Side-chain replacements in a minibinder against an ABM domain-containing protein

The site on this ABM domain-containing protein from Actinomycetota combines nonpolar side chains from helices and strands with polar and charged groups. A binder has to cover the nonpolar surface without crowding it or leaving buried polar atoms unpaired. All structures and changes in binding described here were predicted by computation, and none was checked by experiment.

Target sequence: MPVVVVATMTAKPESVDLVRDACTQAIEAVHGEPGCQLYALHEADRTFVFVEQWADADALQTHSTAPAIGTLFGTIGEHLDGAPDIKMLAPVVAGDPAKGQLRP

Starting 93-residue minibinder: MSEKEFIAEEIREQLEALKKENPAYAAYSLIVILNVASYKENGGKPVVEEFEFSGGLSDPVREFHELIRNKKVKSKEDMREALERLLEKIEAA

Here is the predicted structure of the unmutated complex.
């Protein structure tokens, strides 16, 4: 069963461009990871949000220790205000399937 | 392996990893691993209360998570102390 993740990070004021660039670079590698169905970056001010979908919880757990995420945190870890906020969610598919879920 | 033993071992692994890794990654890794474990044990349901475990194990994990979400733990030293405190509570539960 797919899982959805919303991961929110706050960059230090001086590091917004660095965090954006590093997050953007991670995306290509993450899209190649087994079970990645969505990995999409969003921003507002110093806040960066990944909206993610994984084929199952095991795919998410594998991602959490994969090279791309390790490289990302190696680059941005000291540039964040605190650690990421992680919400792990199950999809509730409703209405038009094309509009009521992130990925089929 | 019991839930207590599993959670304690994951905390110990993050304490060891913290020697080489930054605190943001240690928090991320532990939070994901424990969220996945709780999700699987609760049948993959929508999570209303994260980190649902048995035997009094939920409250310490949730307290740790709230420290992270409220940005109370930022430095490597703060993270080490938070993880050690969490481990203590898990072992005593």
């Amino acid at each position: 069963m797919p899982v959805v993740v919303v991961a929110t990070m706050t960059a230090k004021p001086e590091s917004v461009d660095l965090v954006r660039d590093a997050c953007t670079q991670a995306i290509e590698a993450v899209h190649g990871e087994p079970g990645c169905q969505l990995y999409a970056l969003h921003e507002a001010d110093r806040t960066f949000v990944f909206v993610e979908q994984w084929a199952d919880a095991d795919a998410l757990q594998t991602h959490s220790t994969a090279p791309a995420i390790g490289t990302l945190f190696g680059t941005i870890g000291e540039h964040l205000d605190g650690a990421p906020d992680i919400k792990m969610l199950a999809p509730v598919v409703a209405g038009d399937p094309a509009k009521g879920q992130l990925r089929p | 392996m019991s839930e207590k033993e599993f959670i304690a071992e994951e905390i110990r692994e993050q304490l060891e990893a913290l020697k080489k890794e930054n605190p943001a990654y240690a928090a991320y890794s532990l939070i994901v691993i424990l969220n996945v474990a709780s999700y699987k044990e609760n049948g993959g349901k929508p999570v209303v209360e994260e980190f649902e475990f048995s035997g009094g194990l939920s409250d310490p994990v949730r307290e740790f998570h709230e420290l992270i979400r409220n940005k109370k733990v930022k430095s490597k030293e703060d993270m080490r102390e938070a993880l050690e405190r969490l481990l203590e509570k898990i072992e005593a539960a």

The binder's second helix initially supplied most of the contacts. Each trial applied replacements to the best design so far, called the reference.

Trial 1. A27L and Y28V both altered the second helix. Binder Ala27 had grazed target Ala83, while Tyr28 had hydrogen-bonded to target His63 and packed against Ser64, Ile69, Phe73 and Ile86. The pair was predicted to destabilize the complex severely, and no reliable binding pose emerged. Valine has neither the reach nor the hydroxyl of tyrosine, a plausible cause, although the added bulk of Leu27 may have contributed.

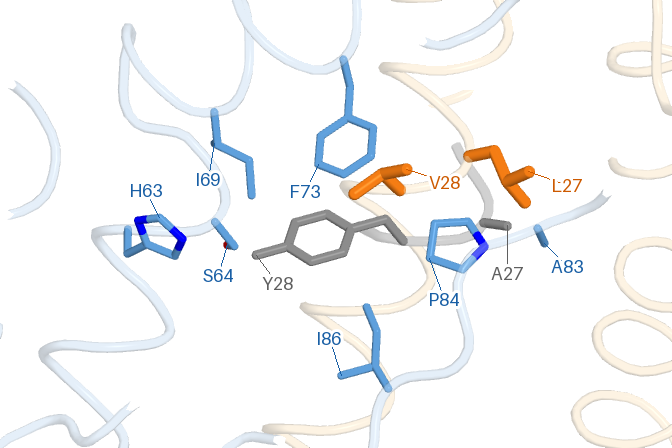
Binder replacements Y28V and A27L, with old side chains in gray, new ones in orange and target residues, including His63, Phe73, Ala83 and Ile86, in blue. The close-ups each come from a single predicted structure, whose polar contacts are dashed; the discussion ignores those that don't recur across predictions.

Trial 2. V36Y enlarged a second-helix residue that had sat against target Ala57, Leu60, Gln61 and Met88. A large destabilization was predicted, again without a trustworthy pose. The aromatic ring was probably too big for the space that valine had filled.

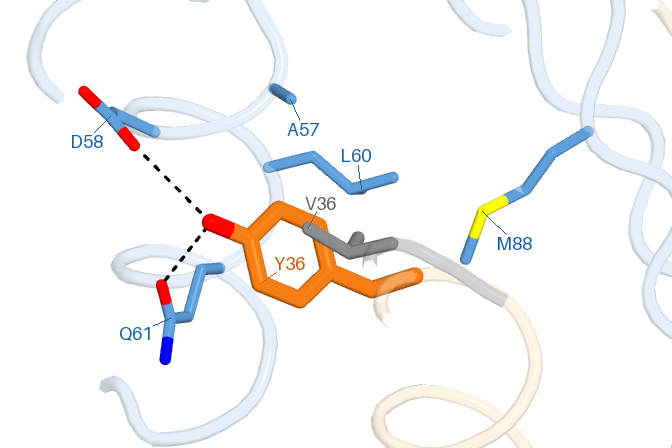
V36Y beside target Ala57, Asp58, Leu60, Gln61 and Met88.

Trial 3. N22T and P23V changed the entrance to the second helix, where binder Asn22 had hydrogen-bonded to the backbone of target Phe73 and Pro23 had brushed Glu78. Together they were predicted to stabilize the complex, and the design became the reference. Thr22 only skimmed Phe73 and Gly77, and Val23 had no lasting contact. Elsewhere, binder Val32 gained packing against target Ile86, while binder Arg69 lost its salt bridge to Asp85. The helix may have settled differently, but the local contacts did not explain the gain, and neither replacement was tested alone.

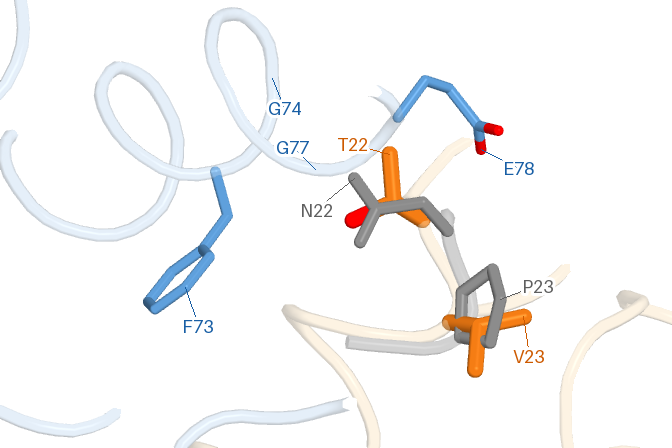
N22T and P23V near target Phe73, Gly74, Gly77 and Glu78.

Trial 4. F6M replaced a first-helix residue in faint contact with target Gln61, and N35D a second-helix residue resting on target Met88. Predicted stability was essentially unchanged, so the reference stayed. Met6 made no steady contact, Asp35 still lay against Met88, and binder Ser29 gained a hydrogen bond to the backbone of target Ser64. Aspartate's close resemblance to asparagine in shape may have preserved the fit.

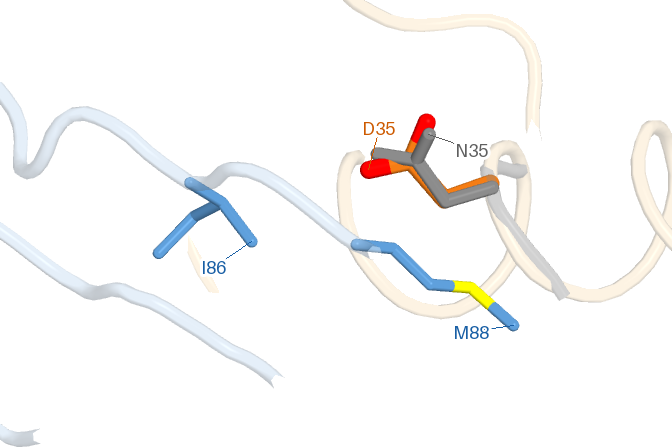
N35D with target Ile86 and Met88.

Trial 5. K71R exchanged one positive side chain for another in a binder loop, where lysine had touched target Gly82. The complex was predicted to be about as stable as before, and lysine was retained. Arg71 packed against Asp81 and Gly82 and hydrogen-bonded to the Asp81 backbone. At the rim of the site, such a bond may offer little over one to water.

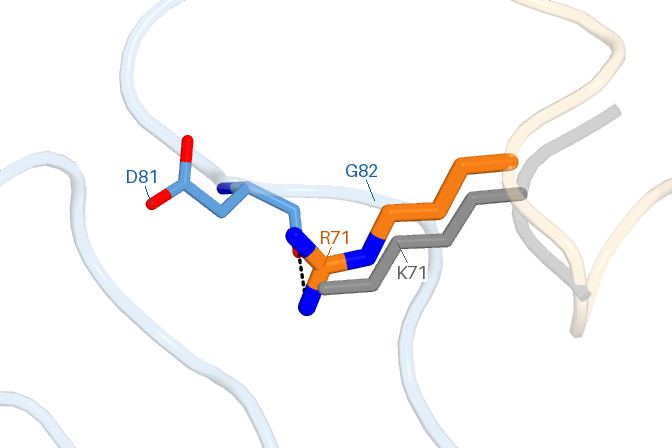
K71R next to target Asp81 and Gly82.

Trial 6. N35Y and K71L replaced the binder's asparagine on target Met88 and its lysine on target Gly82. The combination was predicted to destabilize the complex greatly. Tyr35 packed against Ile86 and Met88 and hydrogen-bonded to the Ile86 backbone, but binder Val32 lost its contact with Ile86, and Leu71 scarcely reached Gly82. The rigid ring may have disturbed neighboring packing, although its effect could not be separated from that of the leucine.

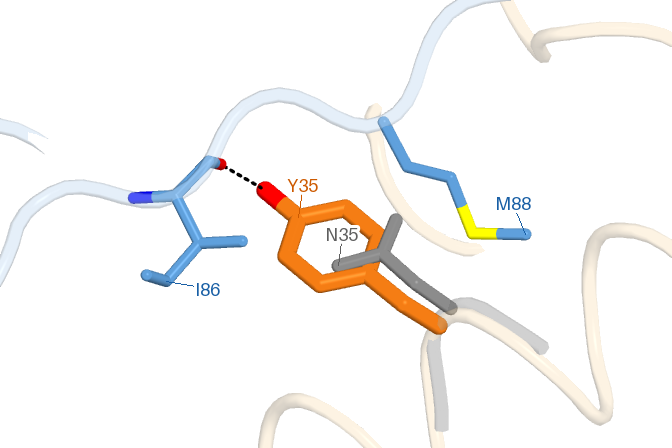
N35Y against target Ile86 and Met88.

Trial 7. Y28P put proline in place of the binder tyrosine that had hydrogen-bonded to target His63 and contacted Ser64, Ile69, Phe73, Pro84 and Ile86. The prediction was a sharp destabilization. Pro28 kept only Phe73 and Pro84, and the binder shifted, pulling its Ala24 off Phe73, Tyr25 off Ile69 and Val32 off Leu60. Proline removed the large aromatic side chain and also tends to distort helices, and both effects probably mattered.

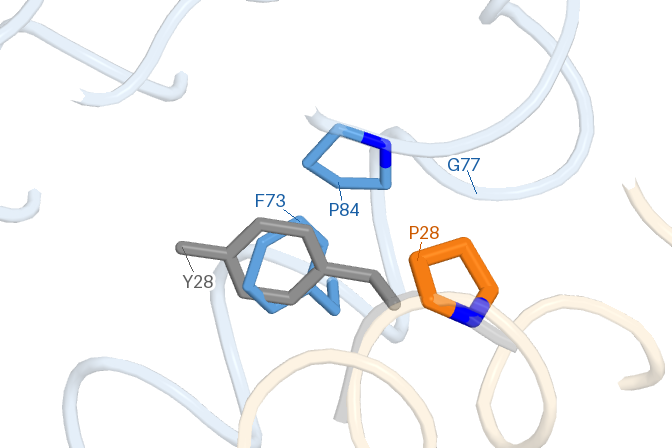
Y28P near target Phe73, Gly77 and Pro84, with the old binder superimposed on the new pose.

Trial 8. V32A shortened a second-helix residue packed against target Leu60, Ser64 and Ile86, while E50R reversed a loop charge that had paired with target Lys87. This design was predicted to destabilize the complex and was dropped. The pose moved, leaving Ala32 against Phe73, Arg50 without a steady partner and binder Tyr28 without its bond to His63. Lost nonpolar packing, the charge reversal or both could have been responsible.

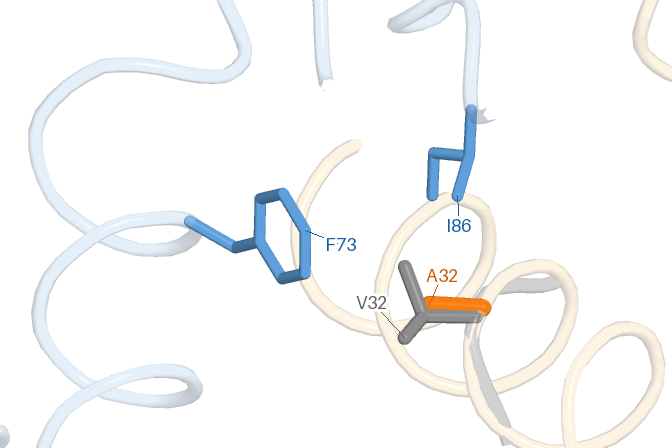
V32A near target Phe73 and Ile86, with the old binder overlaid on the new pose.

Trial 9. S29K lengthened a second-helix residue that had only grazed target Ser64 and Thr65. It was predicted to stabilize the complex and was carried into the reference. Lys29 packed against Thr65, and new contacts joined binder Thr22 to Glu78, Ile33 to Gln61 and Tyr25 to the Ser64 backbone, although Val32 left Ile86 and Lys71 left Gly82. Lysine's hydrocarbon stem probably covered surface beyond serine's reach, and its greater preference for helices may also have helped.

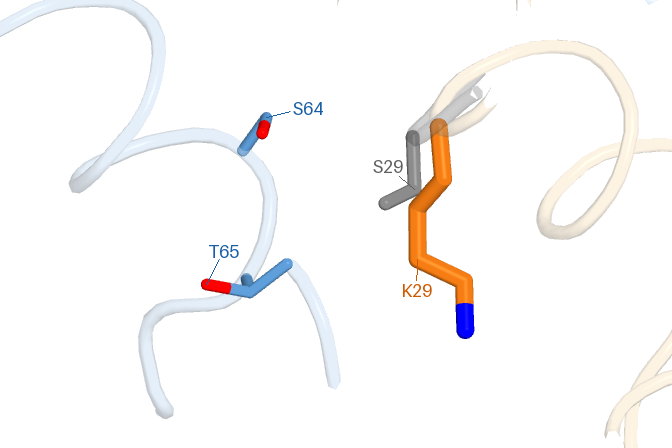
S29K beside target Ser64 and Thr65.

Trial 10. V36M introduced a longer, flexible side chain where binder Val36 had met target Ala57, Leu60, Gln61 and Met88. Destabilization was predicted, and valine stayed. Met36 kept these partners except Gln61, while binder Lys29 lost Thr65 and Tyr39 lost Val3. Nonpolar character alone was evidently insufficient, perhaps because the extra length displaced the helix.

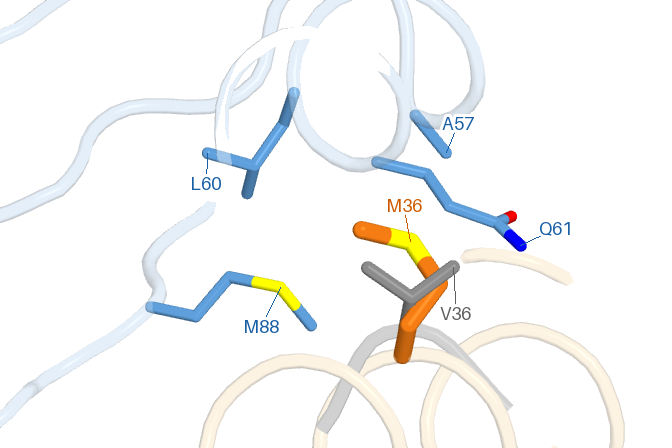
V36M among target Ala57, Leu60, Gln61 and Met88.

Trial 11. K71N removed the charge from the binder loop residue that by then lay against target Asp81. It made no appreciable difference to predicted stability and was not adopted. Asn71 merely brushed Gly82, and binder Ile33 lost contact with Gln61. With arginine and asparagine both tolerated, this position appeared to contribute little.

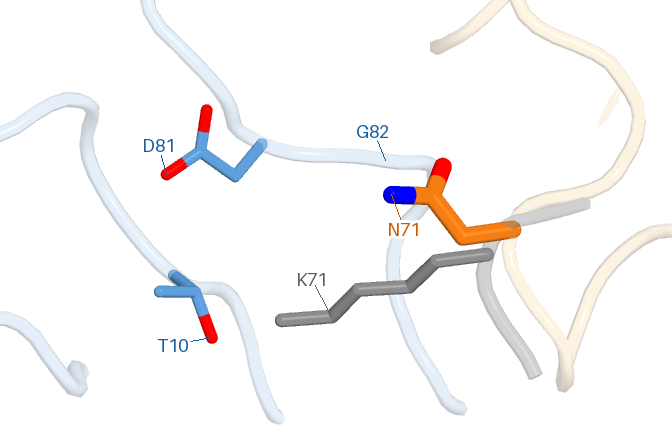
K71N near target Thr10, Asp81 and Gly82.

Trial 12. V36E and K71E placed acids at the binder valine contacting target Ala57, Leu60, Gln61 and Met88 and at the lysine contacting Asp81. The complex was predicted to be strongly destabilized. Glu36 lost Leu60 and Met88 and lay close to the negative Asp58, while Glu71 hardly touched Thr10 and Asp81. Binder Tyr25, Lys29 and Ile33 also lost packing. Charge repulsion and poorer nonpolar contact at position 36 seemed the likelier cause, but Glu71 was never tested separately.

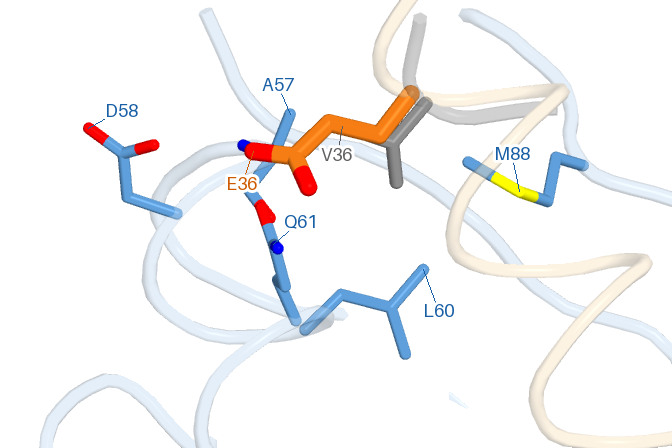
V36E with target Ala57, Asp58, Leu60, Gln61 and Met88.

Trial 13. I31L changed the branching of a second-helix residue packed against target Ile86. Predicted stability remained about level, leaving the reference in place. Leu31 kept that contact, binder Val32 regained Ile86, and binder His65 hydrogen-bonded to Asp85, while Ile33 lost Gln61. Either isomer apparently supplied adequate nonpolar surface.

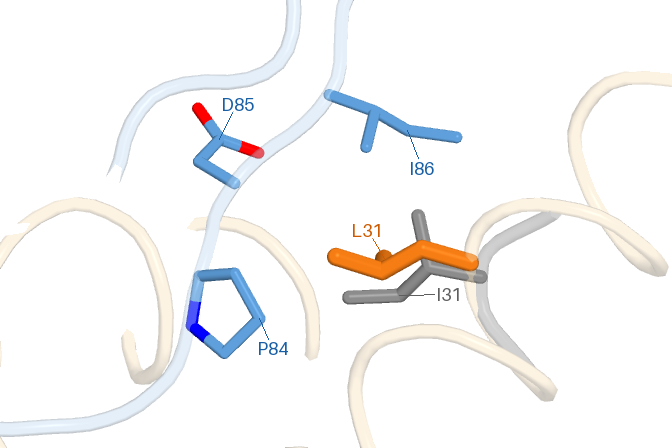
I31L alongside target Pro84, Asp85 and Ile86.

Trial 14. E50A trimmed a binder loop glutamate that, in this reference, only lightly touched target Ile86 and Lys87. It was predicted neither to stabilize nor to destabilize the complex noticeably, and was not kept. Ala50 had no persistent contact. The acid therefore seemed dispensable here, which indirectly pointed to V32A in trial 8, although removing a charge is milder than reversing it.

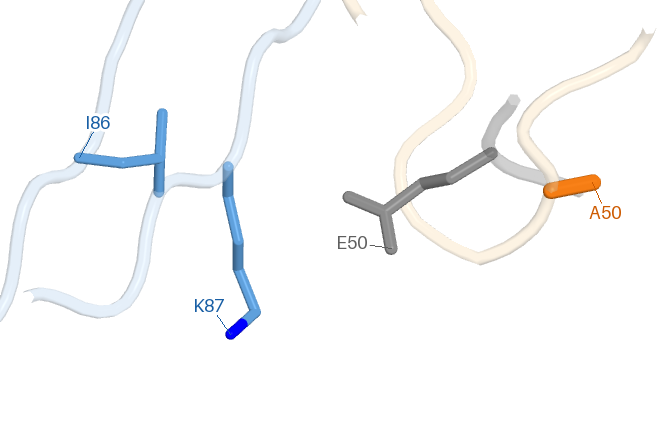
E50A near target Ile86 and Lys87.

Trial 15. N35Q added a methylene group to the second-helix residue resting on target Met88. The replacement was predicted to stabilize the complex and joined the reference. Gln35 hydrogen-bonded to the Ile86 backbone and packed against Ile86 and Met88. Binder Val32 regained Ile86, Pro46 reached Leu89, and Val47 formed a backbone-to-backbone hydrogen bond with Met88, although Ile33 lost Gln61 and Val36 lost Met88. Tyr35 had also bonded to Ile86, so glutamine's advantage probably lay in reaching the strand with a slim, flexible side chain that let its neighbors pack.

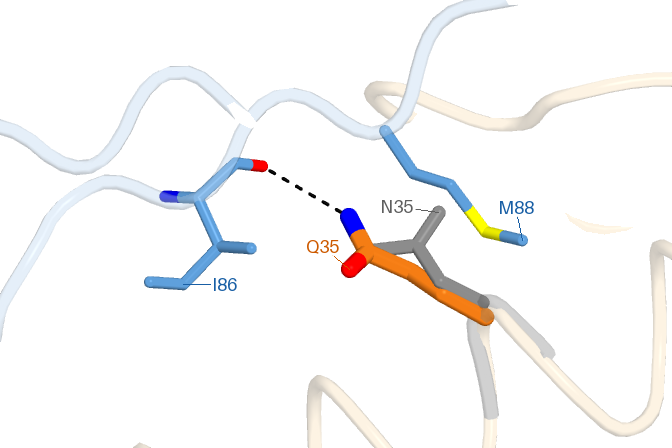
N35Q against target Ile86 and Met88.

Trial 16. V36I slightly enlarged the binder valine, by then in contact with target Ala57, Leu60 and Gln61. No clear change in stability was predicted, and the reference stood. Ile36 exchanged Ala57 for Met88 and binder Ile33 regained Gln61, but Tyr28 lost its bond to His63. Isoleucine shares valine's branching near the backbone, which may explain why it was tolerated when methionine and tyrosine were not.

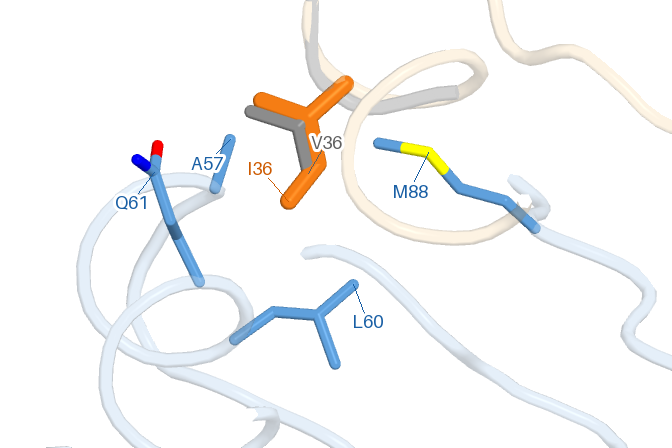
V36I among target Ala57, Leu60, Gln61 and Met88.

The best design came from trial 15 and carried N22T, P23V, S29K and N35Q. Its complex was predicted to be far more stable than the starting one, with a confidently modelled interface.

Final sequence: MSEKEFIAEEIREQLEALKKETVAYAAYKLIVILQVASYKENGGKPVVEEFEFSGGLSDPVREFHELIRNKKVKSKEDMREALERLLEKIEAA

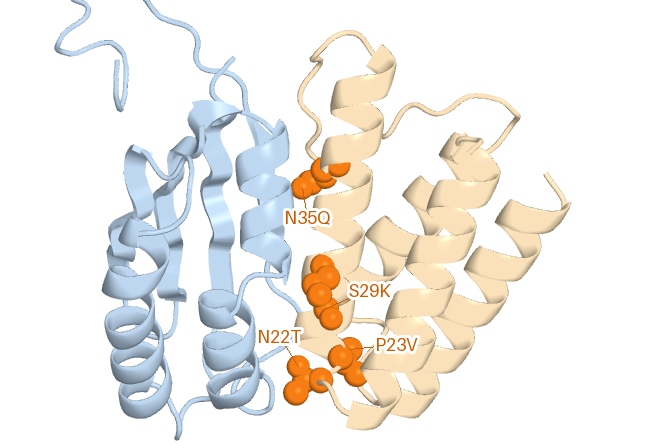
The whole final complex, with the target in pale blue, the binder in pale orange and side chains that differ from the start as orange spheres.

For this target, the predictions favor a helix with a large aromatic at binder position 28, where tyrosine covered target Ile69, Phe73 and Ile86 and bonded to His63. They favor compact, branched nonpolar residues at 32 and 36 against Leu60, isoleucine or leucine at 31, a long side chain such as lysine at 29 over Thr65, and glutamine at 35 to reach the Ile86 backbone. Thr22 and Val23 are supported only as a pair. Binder Tyr25 on Phe73, Tyr39 on Met88 and the salt bridges from Lys40 to Asp58 and Arg69 to Asp85 also belonged to the final interface, but were never varied. Positions 50 and 71 appear more forgiving. The predictions argue against shrinking residue 28 or making it proline, and against long or bulky residues at 36. More tentatively, because each came with another replacement, they disfavor alanine at 32, tyrosine at 35 and an acid at 36 beside target Asp58.